Antibody Fv substitutions against an archaeal MoaD/ThiS family protein

A helical aspartate, ringed by heavy-chain side chains, is the most distinctive residue of this site on the MoaD/ThiS family protein from a Candidatus Bathyarchaeota archaeon. All structures and binding effects described here are computed, and none has been measured.

Target sequence: MMKITIKFYGIAYDKTGNREWRQELDEKTTIKLLLEKIVTKYPALGELVYGRDKKMLDYLAISINNRDILGLNGFNTVLHDGDMVFIMPPIGGG

Starting Fv: VH: DVQLVESGGGLVQPGGSRKLSCAASGFTISSNNMHWVRQAPEKGLEWVAYINKYDGPTYYADTVKGRFTISRDNPKNTLFLQMTSLRSEDTAMYYCARASYDDDEDLQTTDVWGAGTTVTVSS VL: DIQLTQSPASLAVSLGQRVTISCRASESLSDFGTNVLQWYQQKPGQPPKLLIYAASNLQSGVPARFSGSGSGTDFSLNIHPVEEDDIAMYFCQQTYKIPRTFGGGTKLEIK

Structure prediction before any mutation:
């Protein structure tokens, strides 16, 4: 089990009511699997994570330890114990 | 002018039920996060329940989970707190409150409070 | 759950003096330079009223003699000069996480 800290900002904070959510996850959990768990806990985020075709949207800016997942393996990026995942709205022009 | 007015309090026996209402004016409940906060006699403030403006799930304090239900009637601009299985520990002033999101600071505040309605649970 | 500990529980001061009320959080409330902590004033027989948000920002209509400071786990509400109208309970609140929690309150009286 890995201990992961999720941080929510902007509309993600407004939709969850939480700045921080700590989770214990199975080894080799990816960002994709994490987002599935997040939407299960906070269904109000579903429309920001999934399109009508159930494909994941590239709307939310997601980083692990200050590195955007677009510079890693995207939604297939594997999490490690102690990772801090930031979930925020897109910062314009980004 | 922005206002919240609670009603429906009173004396109730243990195990009883009570539904509180909170009428809003000057703003739309459906466009705001809302919550109930209670204050037992000579005690501090305790958050009780929260309803998100995005039609998301409701949230409850552990002390009331399974017994209380927050809901709203958007056409009537009214928030509710349905209380069941009431206990003496539920005796308090119950406040309806607006949880506004501040865009600039990225945080929630409780910027509008009702005058409160008292629920007394007594044998 | 985040616990907020206020001190003192009560105090009485003379008009014109400075008052400092402490709020200590069991976990940091600071994130990207934002302090997710509010202060409320509750006068006798009245509901709470928002006084300060984000630890240091005055809510509209609040007199400048109120100020807030702090970060991390330690926060303060300052009142200077104290006036008769300030007789009230004062509560801190965190909105960092659900459940929302309040400090135990501080009762301010005037001698």

Binder residues carry H: for the heavy chain or L: for the light chain, and target residues have no prefix. Numbering is sequential along each chain. At the start, H:Asn33, H:Lys53 and H:Tyr54 surround that aspartate, Asp14, while the light chain covers Lys7, Tyr9 and the stretch from Gly17 to Glu20.

L:Asp31Trp, in CDR-L1, ranks lower than the starting design. The aspartate forms a salt bridge with Lys7 and a hydrogen bond with Tyr9. Tryptophan lies against both and reaches Phe8 and Phe86, but the broader packing apparently cannot replace those polar bonds.

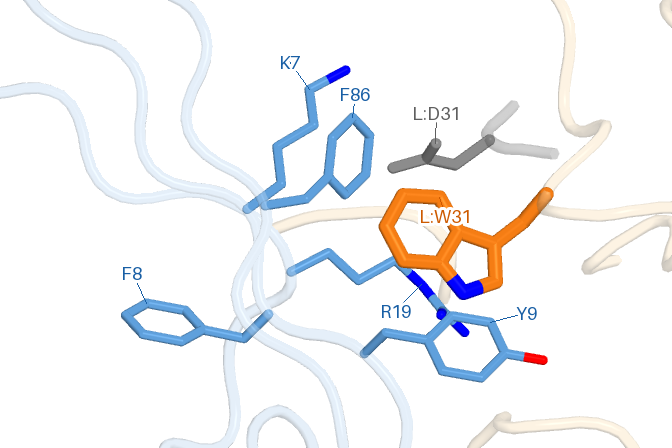
L:Asp31Trp is shown near Lys7, Tyr9 and Phe86, with the old side chain gray, the new one orange and target residues blue. Each close-up shows one of several predicted models, with close polar atoms joined by dashes; the text follows the consensus of the predictions, so the two can differ.

H:Tyr50Phe/L:Tyr96Arg is far inferior by the score. H:Tyr50 in CDR-H2 only grazes the target, whereas L:Tyr96 in CDR-L3 hydrogen-bonds to Lys7 and rests against Arg19 and Glu20. An arginine might be repelled by Lys7 and Arg19, but the mutant cannot be placed reliably, and neither substitution is tested alone.

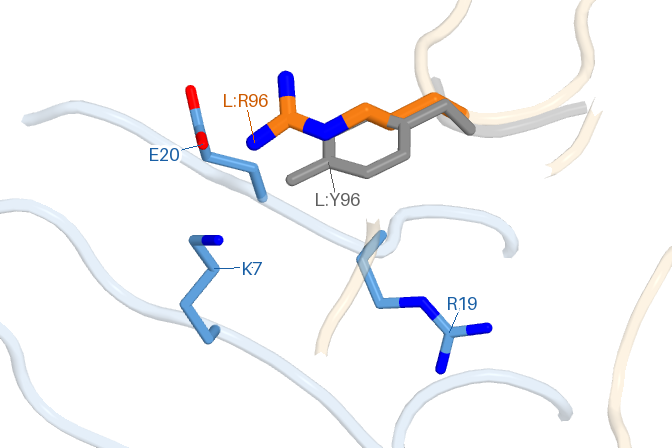
L:Tyr96Arg is laid onto the earlier design's pose beside Lys7, Arg19 and Glu20.

L:Thr95Gln/L:Tyr96Lys also ranks far lower. The backbone of L:Thr95 originally bonds to Tyr13, and the new contacts are too uncertain to describe. Positive charge at L:96 is again a possible cause, though either change could contribute.

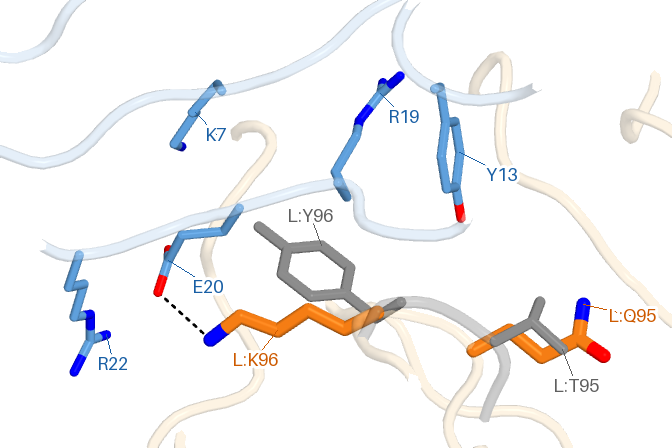
L:Thr95Gln/L:Tyr96Lys is shown with Lys7, Tyr13, Arg19 and Glu20.

H:Gly56Phe, in CDR-H2, ranks lower. Glycine has no lasting contact, and phenylalanine reaches Pro43. However, H:Tyr54 loses its hold on Asp14, suggesting that the ring shifts the loop at the expense of a more useful interaction.

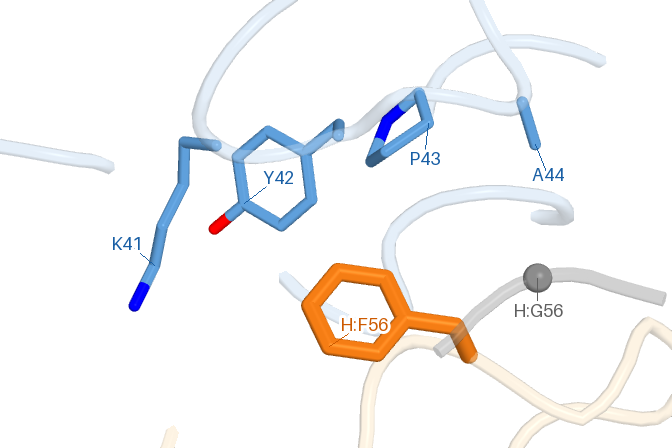
H:Gly56Phe appears beside Tyr42, Pro43 and Ala44.

With H:Leu107Phe/L:Ile98Phe, the design ranks far lower. H:107 in CDR-H3 remains peripheral, and L:98 in CDR-L3 keeps its contacts with Gly17 and Asn18. The H:Gln108 backbone bond to Tyr13 disappears while other bonds form. Crowding is plausible, but the contacts do not explain so large a drop.

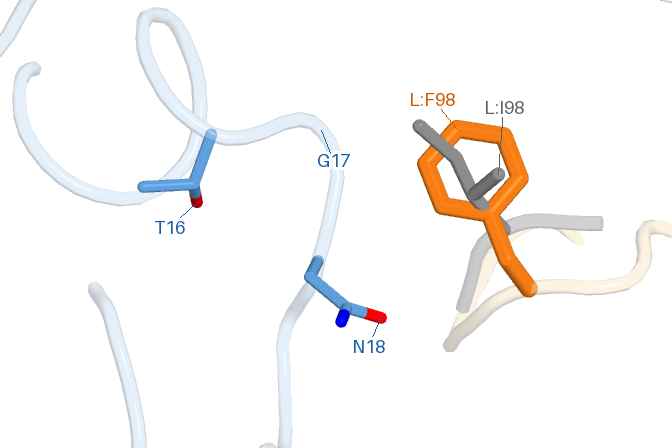
L:Ile98Phe is shown with Thr16, Gly17 and Asn18.

L:Lys97Val, in CDR-L3, ranks higher and becomes the best design so far, on which the following mutants are built. Lysine lies against Glu20 but brings its positive charge close to Arg22. Valine only brushes the target, so the benefit probably comes from removing that repulsion.

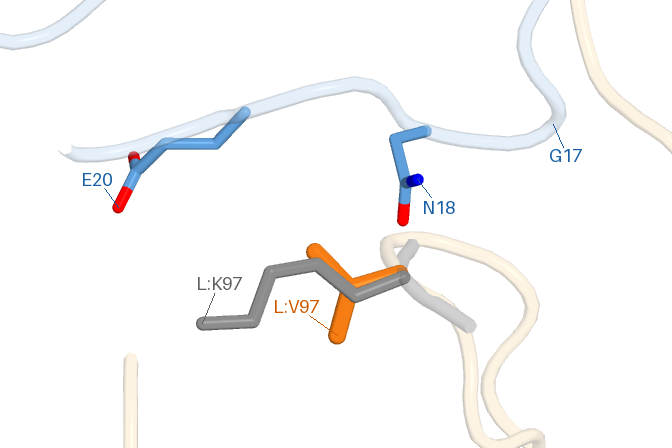
L:Lys97Val appears near Gly17, Asn18 and Glu20.

H:Leu107Ile/H:Gln108Asn ranks about level with the best design so far and is not kept. Isoleucine stays at the margin, while asparagine preserves the Tyr13 contacts and adds a hydrogen bond to Asp14, with no evident net benefit.

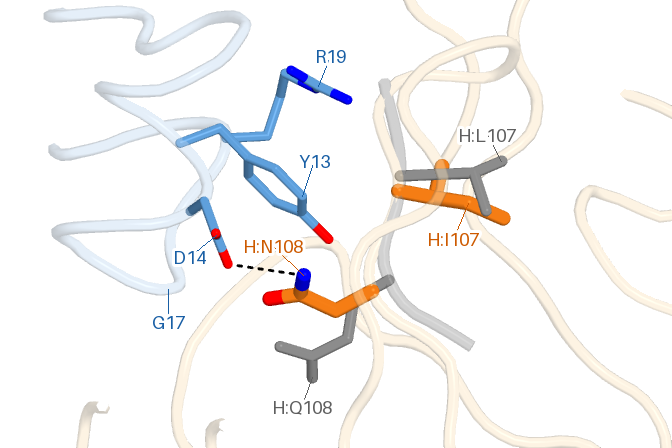
H:Leu107Ile/H:Gln108Asn is shown with Tyr13, Asp14 and Arg19.

L:Ile98Leu leaves the ranking essentially unchanged and is set aside. Both isomers cover Gly17, and the bond to Asn18 comes from the binder's backbone, which may explain the tolerance.

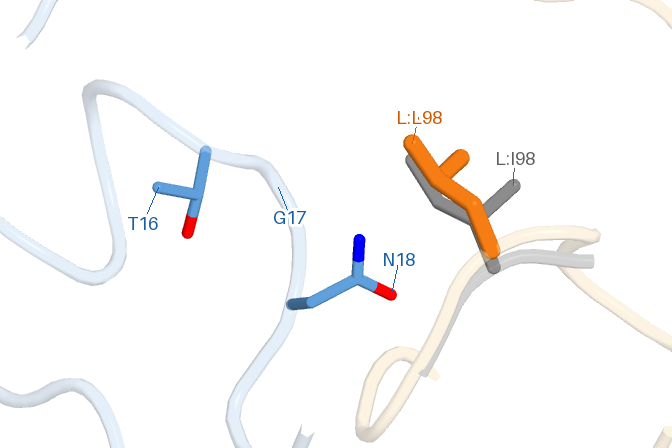
L:Ile98Leu appears beside Thr16, Gly17 and Asn18.

H:Tyr101Met/L:Tyr96Glu is inferior by the score. In CDR-H3, methionine keeps the tyrosine's packing against Tyr13 and Asp14 but loses Gly10. At L:96, glutamate forms salt bridges with Lys7 and Arg19, yet sits near the like-charged Glu20. Repulsion or the loss of either ring could outweigh the new pairings.

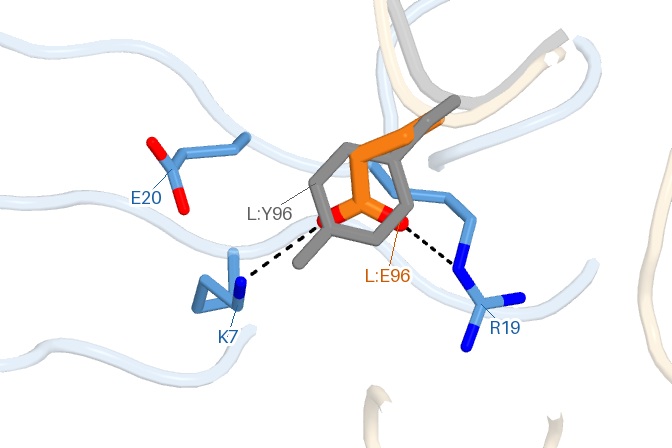
L:Tyr96Glu is shown among Lys7, Arg19 and Glu20.

H:Glu105Val ranks about the same and is not carried forward. Neither side chain at this CDR-H3 position engages the target consistently.

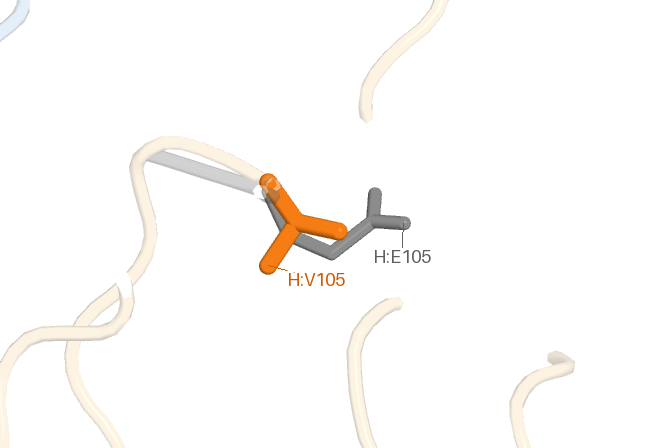
H:Glu105Val is shown with no target residue close enough to draw.

H:Lys53Arg, in CDR-H2, is comparable by the score, so lysine stays. Both residues form a salt bridge with Asp14, suggesting that charge matters more here than exact shape.

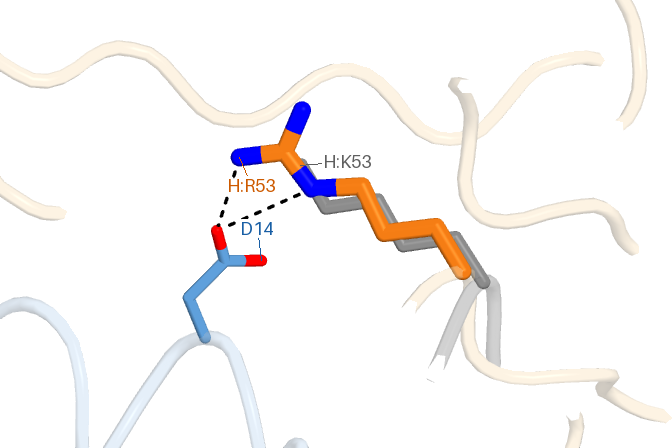
H:Lys53Arg appears next to Asp14.

The neighbouring substitution H:Tyr54Glu ranks lower. Tyrosine hydrogen-bonds to Asp14 and lies against both Asp14 and Lys15. Glutamate trades these contacts for a salt bridge with Lys15 and approaches Glu47, so lost packing and charge repulsion may both contribute.

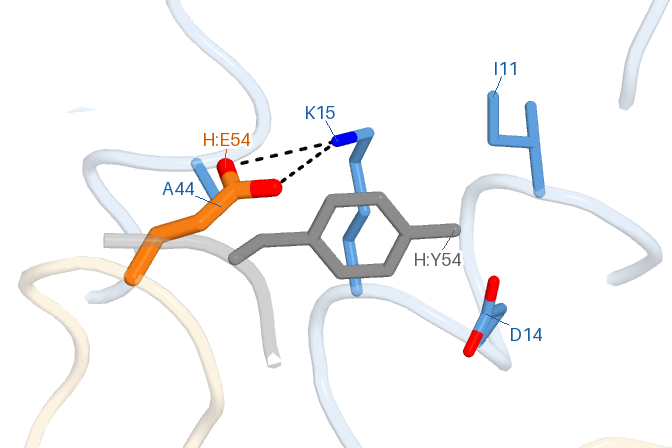
H:Tyr54Glu is shown with Ile11, Asp14 and Lys15.

H:Pro57Thr/L:Val36Ala is superior by the score, and both substitutions join L:Lys97Val in the best design so far. Threonine in CDR-H2 just reaches Pro43, where proline had no stable contact, and alanine in CDR-L1 gives up valine's faint contacts with Tyr13 and Arg19. Nearby, H:Asp55 now packs against Ala44 and bonds to its backbone, while H:Asn52 loses its bond to the Asp14 backbone. Replacing proline may let CDR-H2 settle differently, but neither substitution can be credited alone.

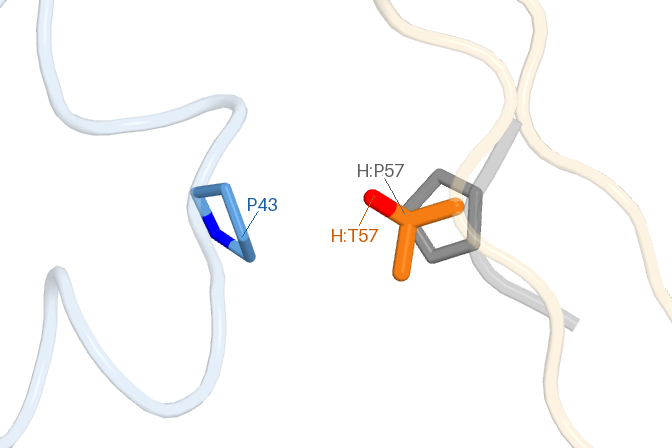
H:Pro57Thr appears beside Pro43.

H:Thr57Met ranks on a par with this new design, and threonine is retained. Methionine packs more fully against Pro43, while L:Tyr96 loses a hydrogen bond to Glu20. Extra contact at this edge seems to bring little overall.

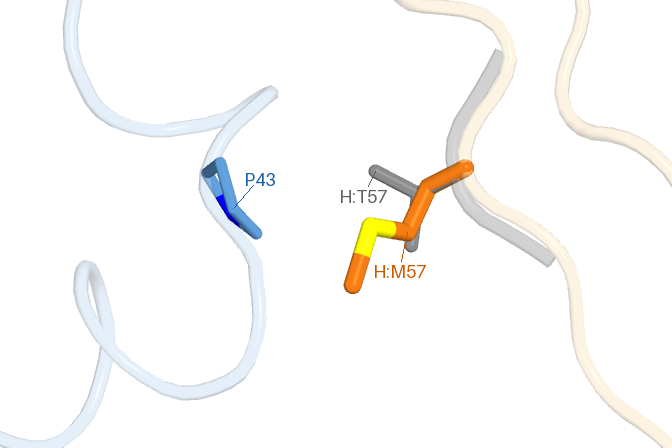
H:Thr57Met is shown with Pro43.

H:Asn52Phe, in CDR-H2, ranks far lower. In the best design so far, asparagine hydrogen-bonds to the Lys15 backbone. Phenylalanine cannot make that bond and lies against Thr16 and Gly17 instead, while H:Tyr54 loses contact with Ile11. A small polar side chain appears to suit this stretch of target backbone.

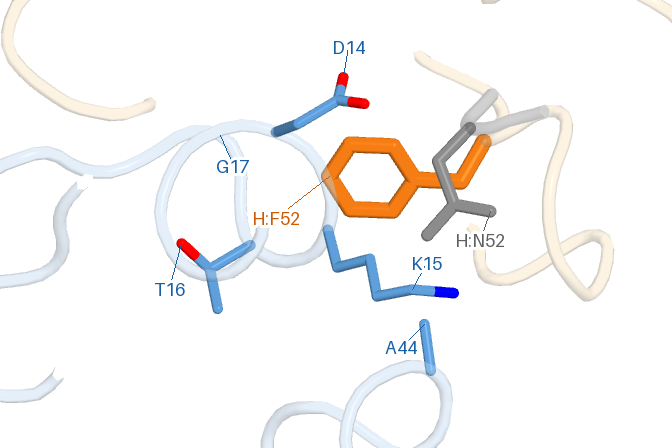
H:Asn52Phe appears near Lys15, Thr16 and Gly17.

By the score, L:Tyr96Asp is far inferior. Aspartate keeps the backbone bond to Arg19 and adds a salt bridge to it, but loses the hydrogen bonds to Lys7 and Glu20 and puts negative charge beside Glu20. H:Asp106 also loses its own salt bridge with Arg19, perhaps through competition. As a single substitution, this mutant gives the most direct evidence for the tyrosine's value.

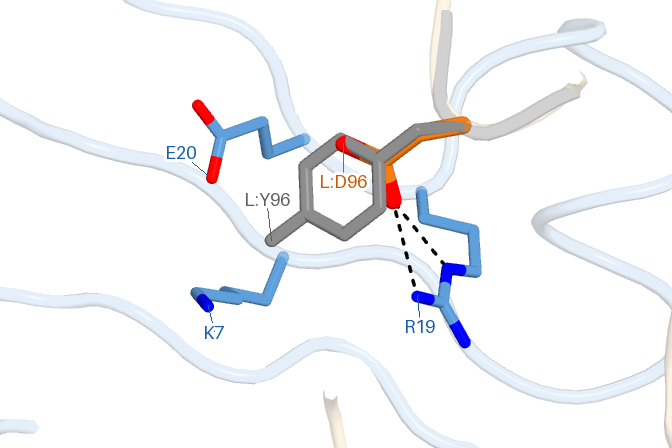
L:Tyr96Asp is shown with Lys7, Arg19 and Glu20.

H:Asp55Tyr/L:Tyr96Ile ranks far lower. The new CDR-H2 tyrosine exchanges a bond to the Ala44 backbone for one to Glu47. Isoleucine retains the Arg19 contacts but loses those with Lys7 and Glu20. This fits a preference for tyrosine at L:96, although the H:55 change may share the blame.

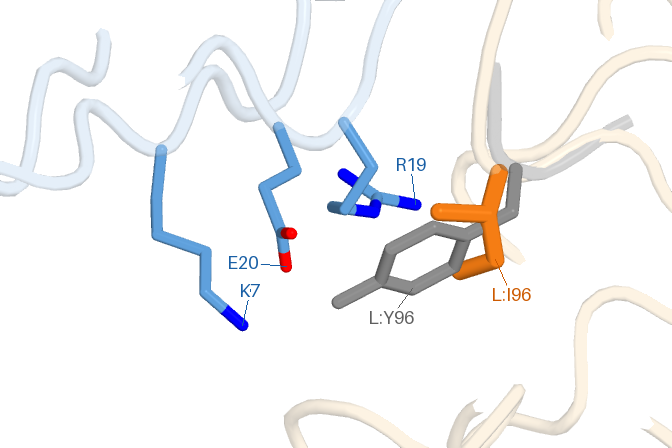
L:Tyr96Ile appears among Lys7, Arg19 and Glu20.

The best design overall is H:Pro57Thr/L:Val36Ala/L:Lys97Val. It ranks far higher than the start, and its interface is predicted with confidence.

Final Fv: VH: DVQLVESGGGLVQPGGSRKLSCAASGFTISSNNMHWVRQAPEKGLEWVAYINKYDGTTYYADTVKGRFTISRDNPKNTLFLQMTSLRSEDTAMYYCARASYDDDEDLQTTDVWGAGTTVTVSS VL: DIQLTQSPASLAVSLGQRVTISCRASESLSDFGTNALQWYQQKPGQPPKLLIYAASNLQSGVPARFSGSGSGTDFSLNIHPVEEDDIAMYFCQQTYVIPRTFGGGTKLEIK

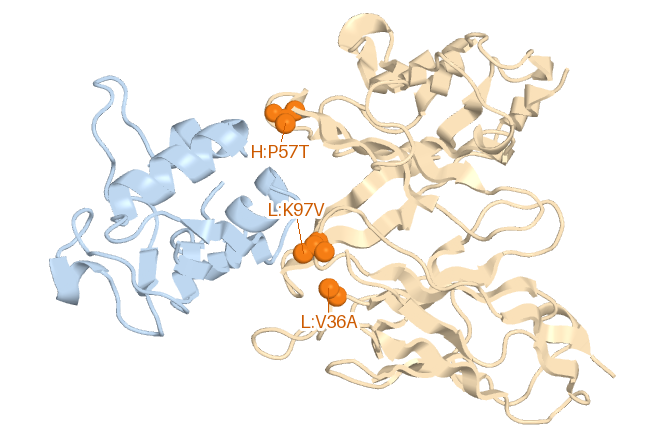
The final complex is shown with the target pale blue, the binder pale orange and the side chains that differ from the start as orange spheres.

The predictions favor a binder that surrounds Asp14 with hydrogen-bond donors and a positive charge: H:Asn33, H:Tyr54, an amide at H:108, and lysine or arginine at H:53. Beside them, the small polar H:Asn52 meets the target's backbone and H:Tyr101 covers Gly10 and Tyr13. Around Lys7 and Arg19, the modelled interface rests on the acids L:Asp31 and H:Asp106 and on the ring and hydroxyl of L:Tyr96. Every mutant that replaces this tyrosine ranks lower or far lower.

The predictions also favor neutral valine at L:97, isoleucine or leucine at L:98, and H:Thr57 together with L:Ala36. They disfavor positive charge near Arg22, acids at H:54 or L:96, and bulky aromatics at L:31, H:52 or H:56, where new packing comes at the cost of existing polar bonds.